# Editing a minibinder against a gammaproteobacterial core-binding domain

The starting design is a 72-residue helical minibinder that lays helices 1, 3 and 4 against its target, a core-binding (CB) domain-containing protein from Gammaproteobacteria. All structures and binding outcomes here are computed predictions, not laboratory measurements.

Target sequence: MKTRSPYLNYIADYMLTRQYSLRTINAYLGWIAKFIHFHNKRHPSSMGDAEVKAFLDHIVLKRNMSPRTQSAALNALAFYINILSKMSFL

Starting binder: MSLFERLFRRAKGMSKEEIYRLIERQIATASPRERRLFRQIRRLLDRAKSGRAFRNAARIALFLVRHRERQQ

The two are predicted to dock like this:
């Protein structure tokens, strides 16, 4: 699976290696892209736990989302938090 | 070790009961706003259909706990 973002492509390849379905990969990449756009398209390497917390607040507390959409976003963000622990080499 | 690496390892070492107990403690002491976050994460844990889904939701819970601790 290819996007115009090298960062998202890396995540997609990681998910393929871990046997995630294409449907799940597309959904999670969509939410990670929304996270990046929420923070004015900052490079992901410049974002840490404060940015993750702000997006969590946005999903749960400030933005009016359906429960189903909220759950999808939270599942994708949970995955992203996990993958950050494996991708951080600094 | 990064914060995220510590959270990943910590979640792998905790029982489901320990994670739920941690969440209940946070709900008991949190502001109304943080309480809503922990309640939504508890729902996510309840609906997890795999060990992977459960562990991922637990990581959000631990992330929130660590974040609260650093604000104290």
């Amino acid at each position: 699976m290819k996007t115009r973002s090298p960062y998202l492509n890396y995540i997609a390849d990681y998910m393929l290696t871990r046997q995630y379905s294409l449907r799940t990969i597309n959904a999670y990449l969509g939410w990670i892209a929304k996270f990046i756009h929420f923070h004015n398209k900052r490079h992901p390497s410049s974002m840490g736990d404060a940015e993750v917390k702000a997006f969590l607040d946005h999903i749960v507390l400030k933005r009016n989302m359906s429960p189903r959409t909220q759950s999808a976003a939270l599942n994708a963000l949970a995955f992203y938090i996990n993958i950050l622990s494996k991708m951080s080499f600094l | 070790m990064s914060l995220f690496e510590r959270l990943f390892r910590r979640a792998k070492g905790m029982s489901k009961e320990e994670i739920y107990r941690l969440i209940e403690r946070q709900i008991a002491t949190a502001s109304p706003r943080e309480r809503r976050l922990f309640r939504q994460i508890r729902r996510l844990l309840d609906r997890a259909k795999s060990g992977r889904a459960f562990r991922n939701a637990a990581r959000i819970a631990l992330f929130l706990v660590r974040h609260r601790e650093r604000q104290q």

On binder helix 4, I60 rests against target L56, L74 and A78, while F63 lies across target D49, V52, K53 and L56. Helix 3 covers target V60 and L61, chiefly through L37, and helix 1 brings F4 up to target I81 and its neighbours. Binder E34 and R70 form salt bridges with target K53 and D49, respectively.

Each step edits the working design, meaning the best design so far, and is compared with it.

## The faces of helices 3 and 4

In step 1, the I41Y edit is predicted to hurt binding. Binder I41, on helix 3, only grazes target L74, whereas the tyrosine leans on target V60 and hydrogen-bonds to D57. Elsewhere, binder F4 loses target S85 and binder L64 loses target L56. Fitting the ring in may cost more than its new contacts return, and the edit is dropped.

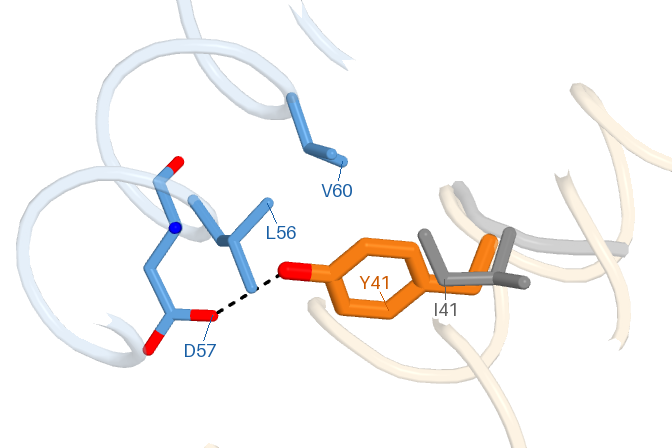
I41Y near target L56, D57 and V60, with the old binder laid onto the new pose, the old side chain gray, the new one orange and target residues blue. Each close-up shows one of several predicted models, with close polar atoms joined by dashes; the text counts only contacts that most of the models share.

Step 2 combines I41Y, A53S and H67Q, and in terms of predicted binding it is a setback. On helix 4, A53 has no steady partner and H67 touches target K53. The variant cannot be placed reliably on the target, so its contacts offer no explanation.

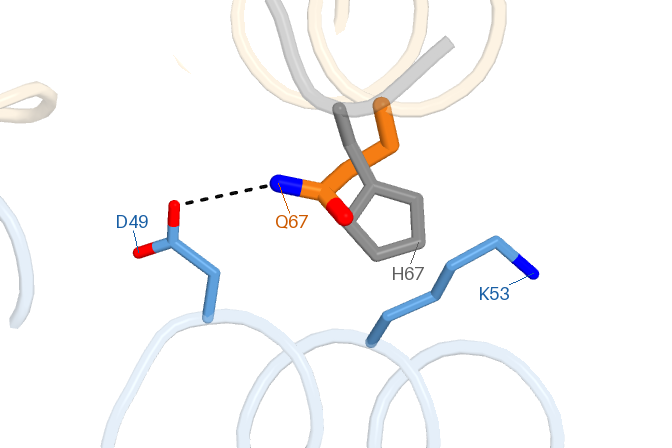
H67Q beside target D49 and K53.

Following A61L in step 3, the target is expected to be bound about as well as by the working design. Neither alanine nor leucine at this helix 4 position makes steady contact with the target, which probably leaves the extra hydrophobic surface little to contribute. A61 stays.

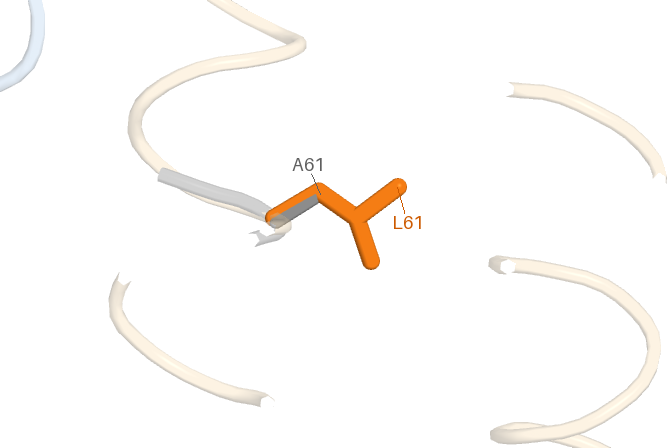
A61L, with no target residue close enough to be drawn.

In step 4, the N56M variant's predicted affinity is lower than the working design's. Binder N56, on helix 4, touches target A78, and methionine keeps that contact while reaching F79. However, binder F4 loses target D49. The cause is unclear, but an added hydrophobic contact is evidently no guarantee of a gain.

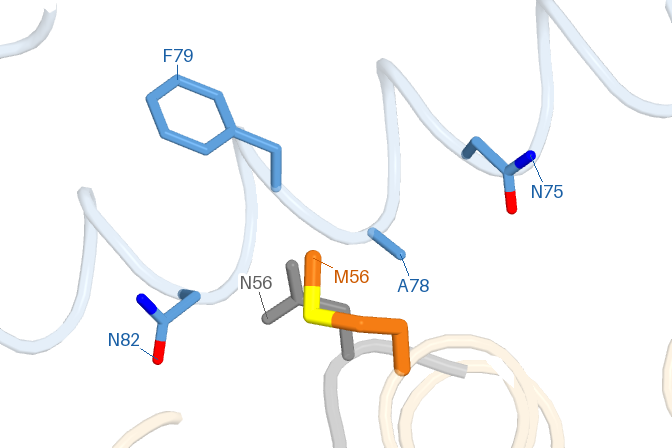
N56M among target N75, A78, F79 and N82.

For R36G, L37V and I41R in step 5, computed binding is much lower. In the working design, R36 touches target L61, L37 covers target V60 and L61, and I41 brushes target L74. The variant has no dependable placement. Glycine can loosen a helix, valine shortens a hydrophobic contact, and arginine brings charge toward a nonpolar surface, so any of them could contribute.

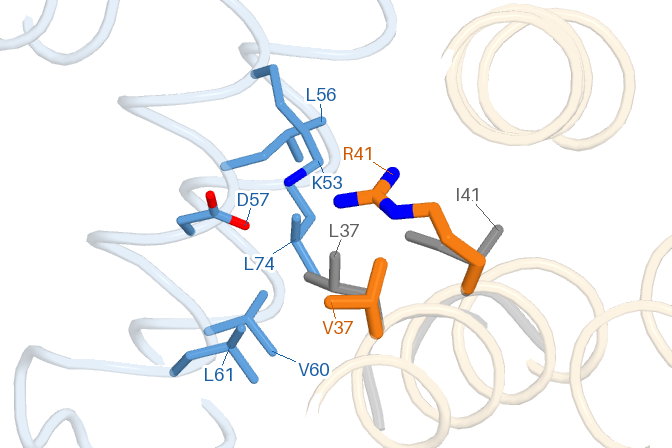
L37V and I41R near target L56, V60, L61 and L74, with the variant laid onto the earlier design's pose.

In step 6, L44Q, F63L and R70N together are predicted to hurt binding badly. They alter the helix 3 leucine touching target L74, the ring spanning target D49 to L56, and the arginine paired with D49. No trustworthy pose emerges. Giving up hydrophobic surface and a salt bridge at once is a plausible cause, though the effects cannot be separated.

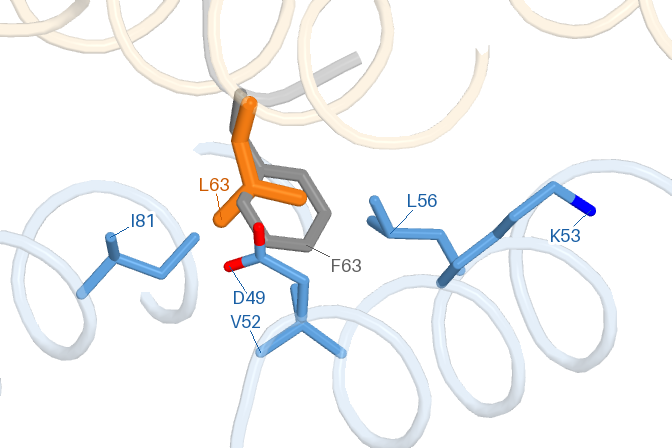
F63L near target D49, V52, K53, L56 and I81.

## Around target N82, Q70, D49 and L61

In terms of predicted binding, step 7's R59L is neither a gain nor a loss. Binder R59, on helix 4, hydrogen-bonds to target N82. Leucine gives up that bond but nestles against target I81 and N82, while binder R36 comes close to the like-charged target R63. These changes may roughly cancel, and the edit is not kept.

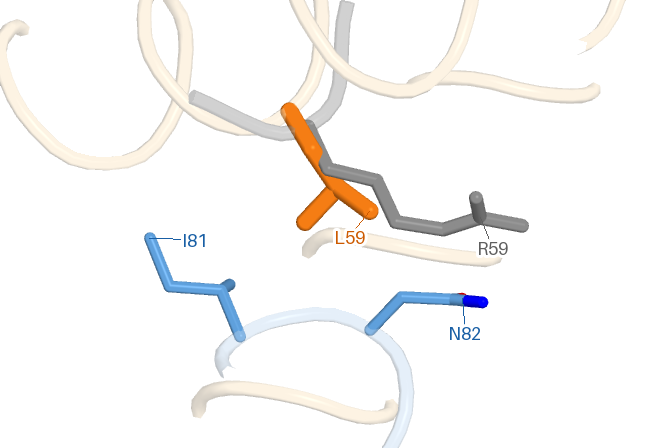
R59L beside target I81 and N82.

Following Q40K in step 8, the target is predicted to be held about as well as before. Both side chains reach from helix 3 to target V60, and lysine adds a hydrogen bond to target Q70. Such bonds compete with water, which may explain the lack of a benefit. Q40 stays.

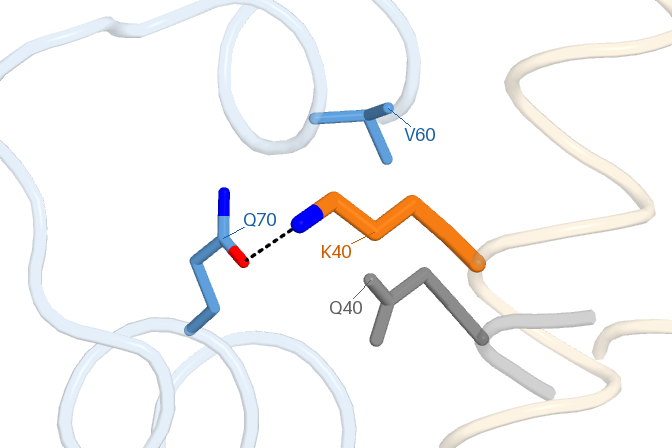
Q40K beside target V60 and Q70.

In step 9, the modelled affinity of the R33D, N56W and H67Q variant is far lower than the working design's. The original residues touch target L61, A78 and K53, respectively, and the variant's placement is too uncertain to read. The charge reversal on helix 3 and the bulky tryptophan are both suspects, but neither is tested alone.

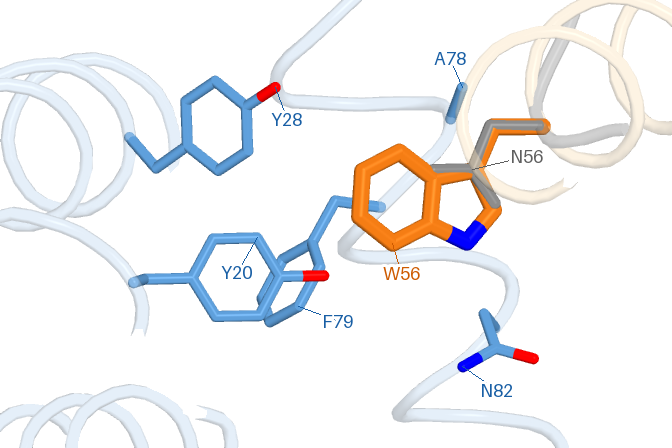
N56W among target Y20, Y28, A78, F79 and N82.

For F63I in step 10, predicted binding is steady. Isoleucine keeps target D49 and V52, lets go of K53 and L56, and picks up I81. Nearby contacts reshuffle too, with binder L37 gaining target L56 as binder I60 loses it. A ring thus appears dispensable at position 63, although F63 remains in the working design.

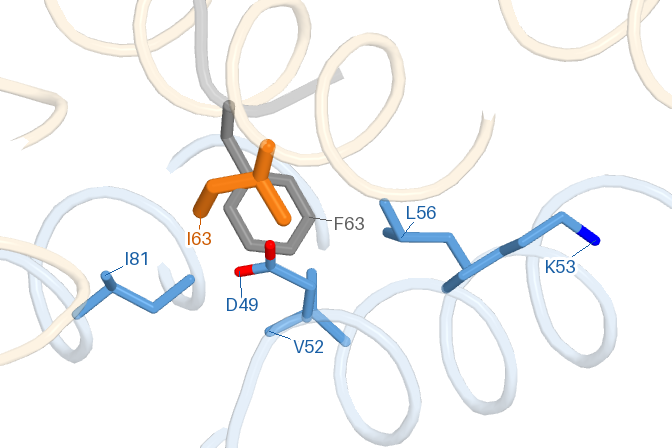
F63I near target D49, V52, K53, L56 and I81.

In step 11, F8Y, R33E and R59A are predicted to hurt binding severely. Before the edits, F8 on helix 1 and R59 both contact target N82, and R33 touches target L61. Afterward there is no reliable pose. As in step 9, position 33 turns acidic and might repel target D57, but the accompanying edits leave that a guess.

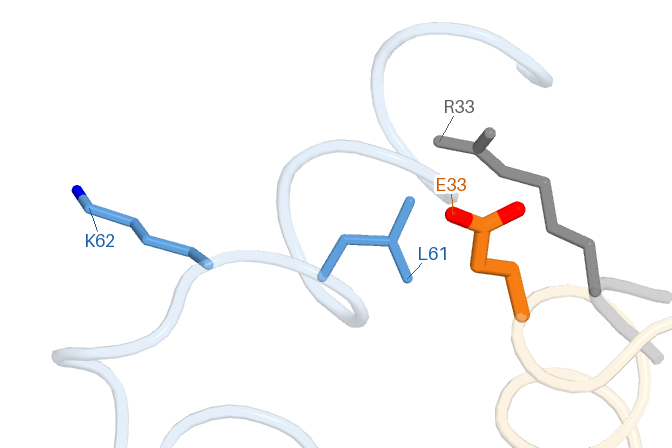
R33E beside target L61 and K62.

## The surface around target L56, V60 and L74

Step 12 brings L37I, R59M and I60F, and in terms of predicted binding it is a large improvement. I37 covers target V60 and L61 as leucine does, while M59 gives up the hydrogen bond to target N82 and has no steady partner in this model. F60 retains target L56, L74 and A78 and extends to L77 and I81.

Elsewhere, binder Q40 gains a hydrogen bond to target Q70, binder F4 trades target D49 and S85 for V52, and binder L44 leaves target L74. The likeliest reading is that the phenyl ring fills the hydrophobic surface between the target's helices more completely, though this step cannot assign credit. All three edits enter the working design.

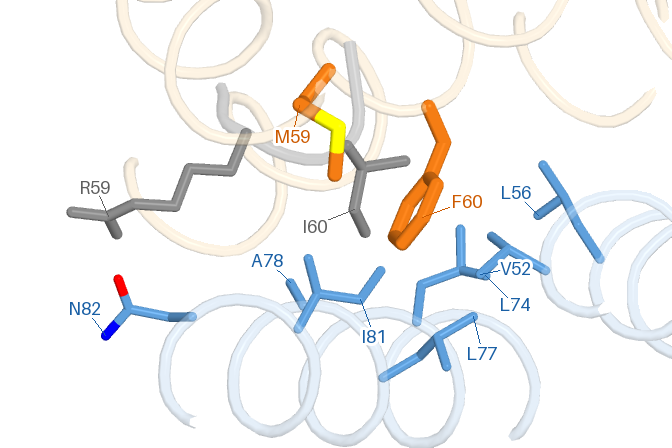
I60F and R59M with target L56, L74, L77, A78, I81 and N82.

Following F60M in step 13, the target is predicted to be bound far more weakly than by the new working design. Methionine still reaches target L56, L77, A78 and I81 but loses L74. The pose shifts, with binder I37 leaving target L61 and binder F4 leaving target V52. This edit isolates position 60 and suggests that hydrophobicity alone is insufficient: a broad, rigid ring seems to seat the binder in a way a flexible chain cannot. F60 stays.

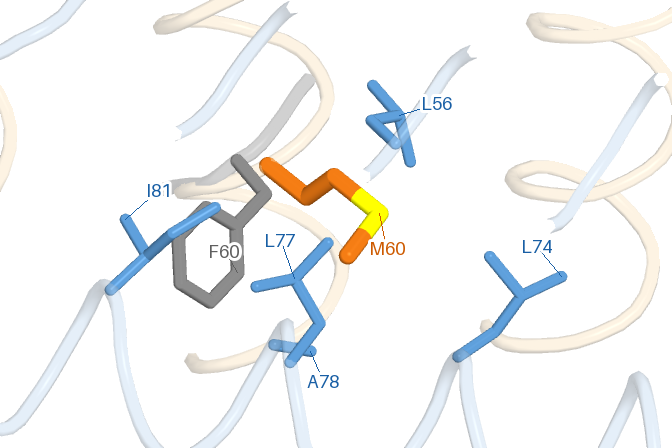
F60M among target L56, L74, L77, A78 and I81, with the old binder laid onto the new pose.

In step 14, the I41Y variant's predicted affinity is higher than the working design's. Isoleucine now only skims target V60, and tyrosine makes fuller contact there, without the D57 hydrogen bond of step 1. Binder L64 again loses target L56, and binder R66 loses a salt bridge to target D49.

The contacts do not fully explain the reversal from step 1. Perhaps the step 12 edits seat helix 3 so that the ring fits more easily. An edit's value can depend on its neighbours, and this time Y41 is carried forward.

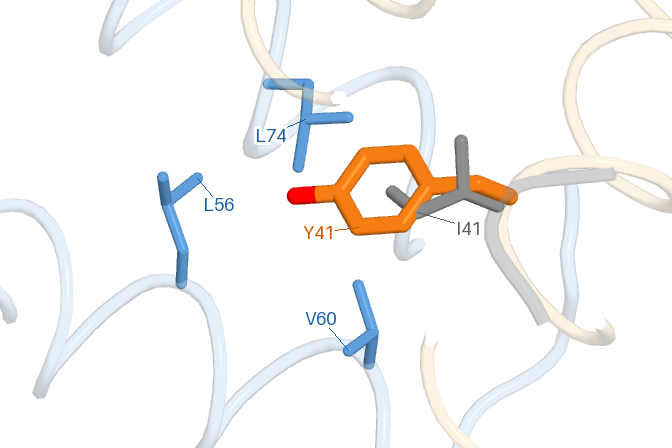
I41Y near target L56, V60 and L74.

## Around target K53, N75, P67 and D57

For H67Q in step 15, computed binding is steady. Glutamine lies against target K53 as histidine does, and binder Y41 picks up target L74. Either polar side chain seems adequate, which hints that H67Q is not the main problem in steps 2 and 9, although the background differs. H67 stays.

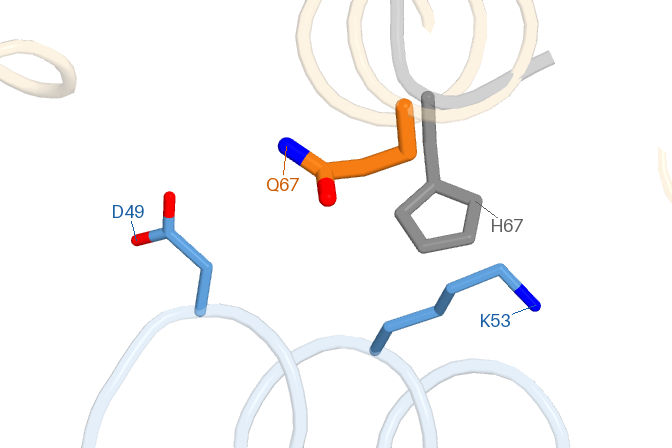
H67Q near target D49 and K53.

In step 16, the A53S edit is predicted to be neutral for binding. Alanine is at the very edge of contact with target S71 and N75. Serine's hydroxyl hydrogen-bonds to N75, while binder M59 loses the contact it now has with target A78. The trade appears even, and the edit is not adopted.

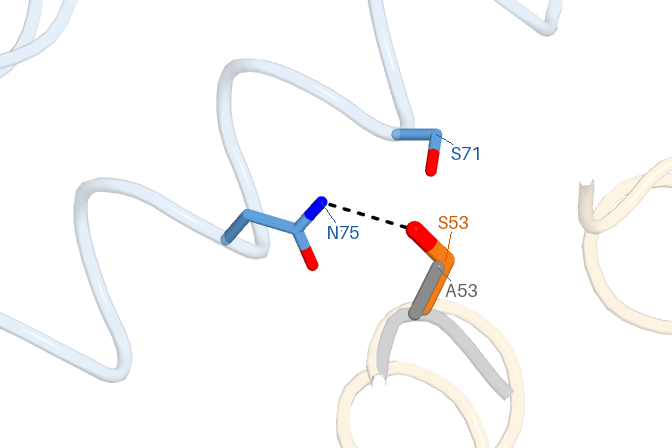
A53S beside target S71 and N75.

In terms of modelled binding, step 17's R47H is neither better nor worse. Both side chains rest on target P67 from helix 3, so this contact probably does not need arginine's length or full charge. The working design keeps R47.

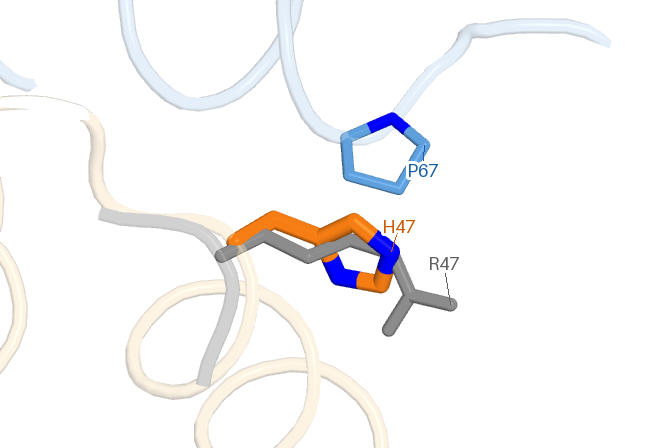
R47H beside target P67.

Following L44K in step 18, the target is expected to be bound much more poorly. Binder L44 now sits against target P67 and Q70, and the lysine variant finds no convincing placement. A likely reason is that the site is sheltered from water, which suits leucine but penalizes a charge with no acidic partner. L44 stays.

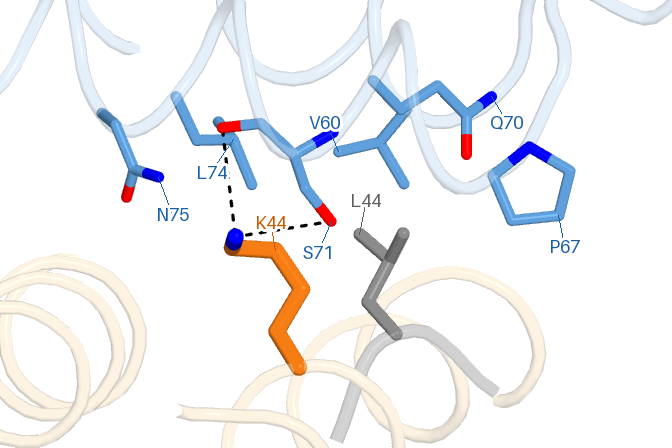
L44K among target V60, P67, Q70, S71, L74 and N75.

In step 19, the R33I variant's predicted affinity is about the same as the working design's. Binder R33 now forms a salt bridge with target D57 but also lies near the positive target K53. Isoleucine sheds both interactions and touches target L61 instead. Attraction, repulsion and packing may balance out, and R33 is retained.

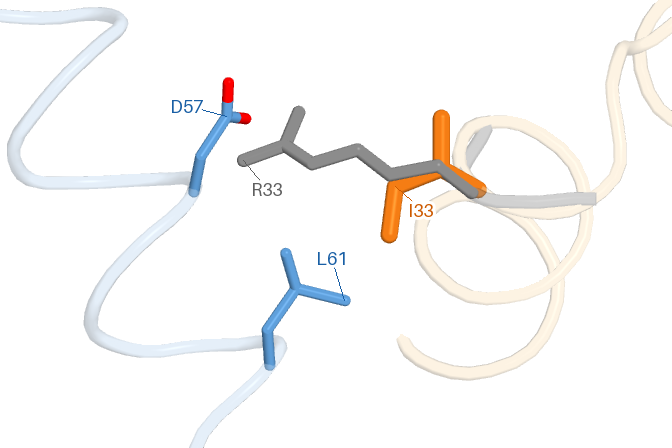
R33I beside target D57 and L61.

## The whole interface

The best design overall comes from step 14 and carries L37I, I41Y, R59M and I60F. It is predicted to bind far better than the starting design, and its interface is modelled with confidence.

Final binder: MSLFERLFRRAKGMSKEEIYRLIERQIATASPRERRIFRQYRRLLDRAKSGRAFRNAAMFALFLVRHRERQQ

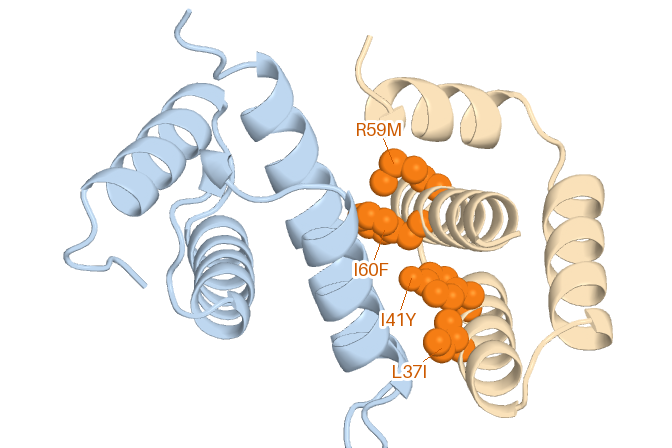
The final complex, with the target pale blue, the binder pale orange and the side chains that differ from the start as orange spheres.

The predictions favor a binder that covers the target's hydrophobic surface at L56, L74, L77, A78 and I81 with phenylalanine at position 60, where methionine does far worse. Along helix 3, they favor leucine at 44 against target P67 and Q70, and tyrosine at 41 against target V60, the latter only with the step 12 edits in place. Leucine or isoleucine at 37 covers target V60 and L61, and either phenylalanine or isoleucine serves at 63 in the starting background.

Binder positions 33, 40, 47, 53, 59, 61 and 67 each tolerate the single edit tried, and the added hydrogen bonds from K40 and S53 bring no predicted gain. The predictions argue against lysine at 44 and, in the starting background, methionine at 56. More tentatively, since these appear only in combinations, they also disfavor an acid at 33, glycine at 36, valine at 37, arginine at 41, glutamine at 44 and tryptophan at 56.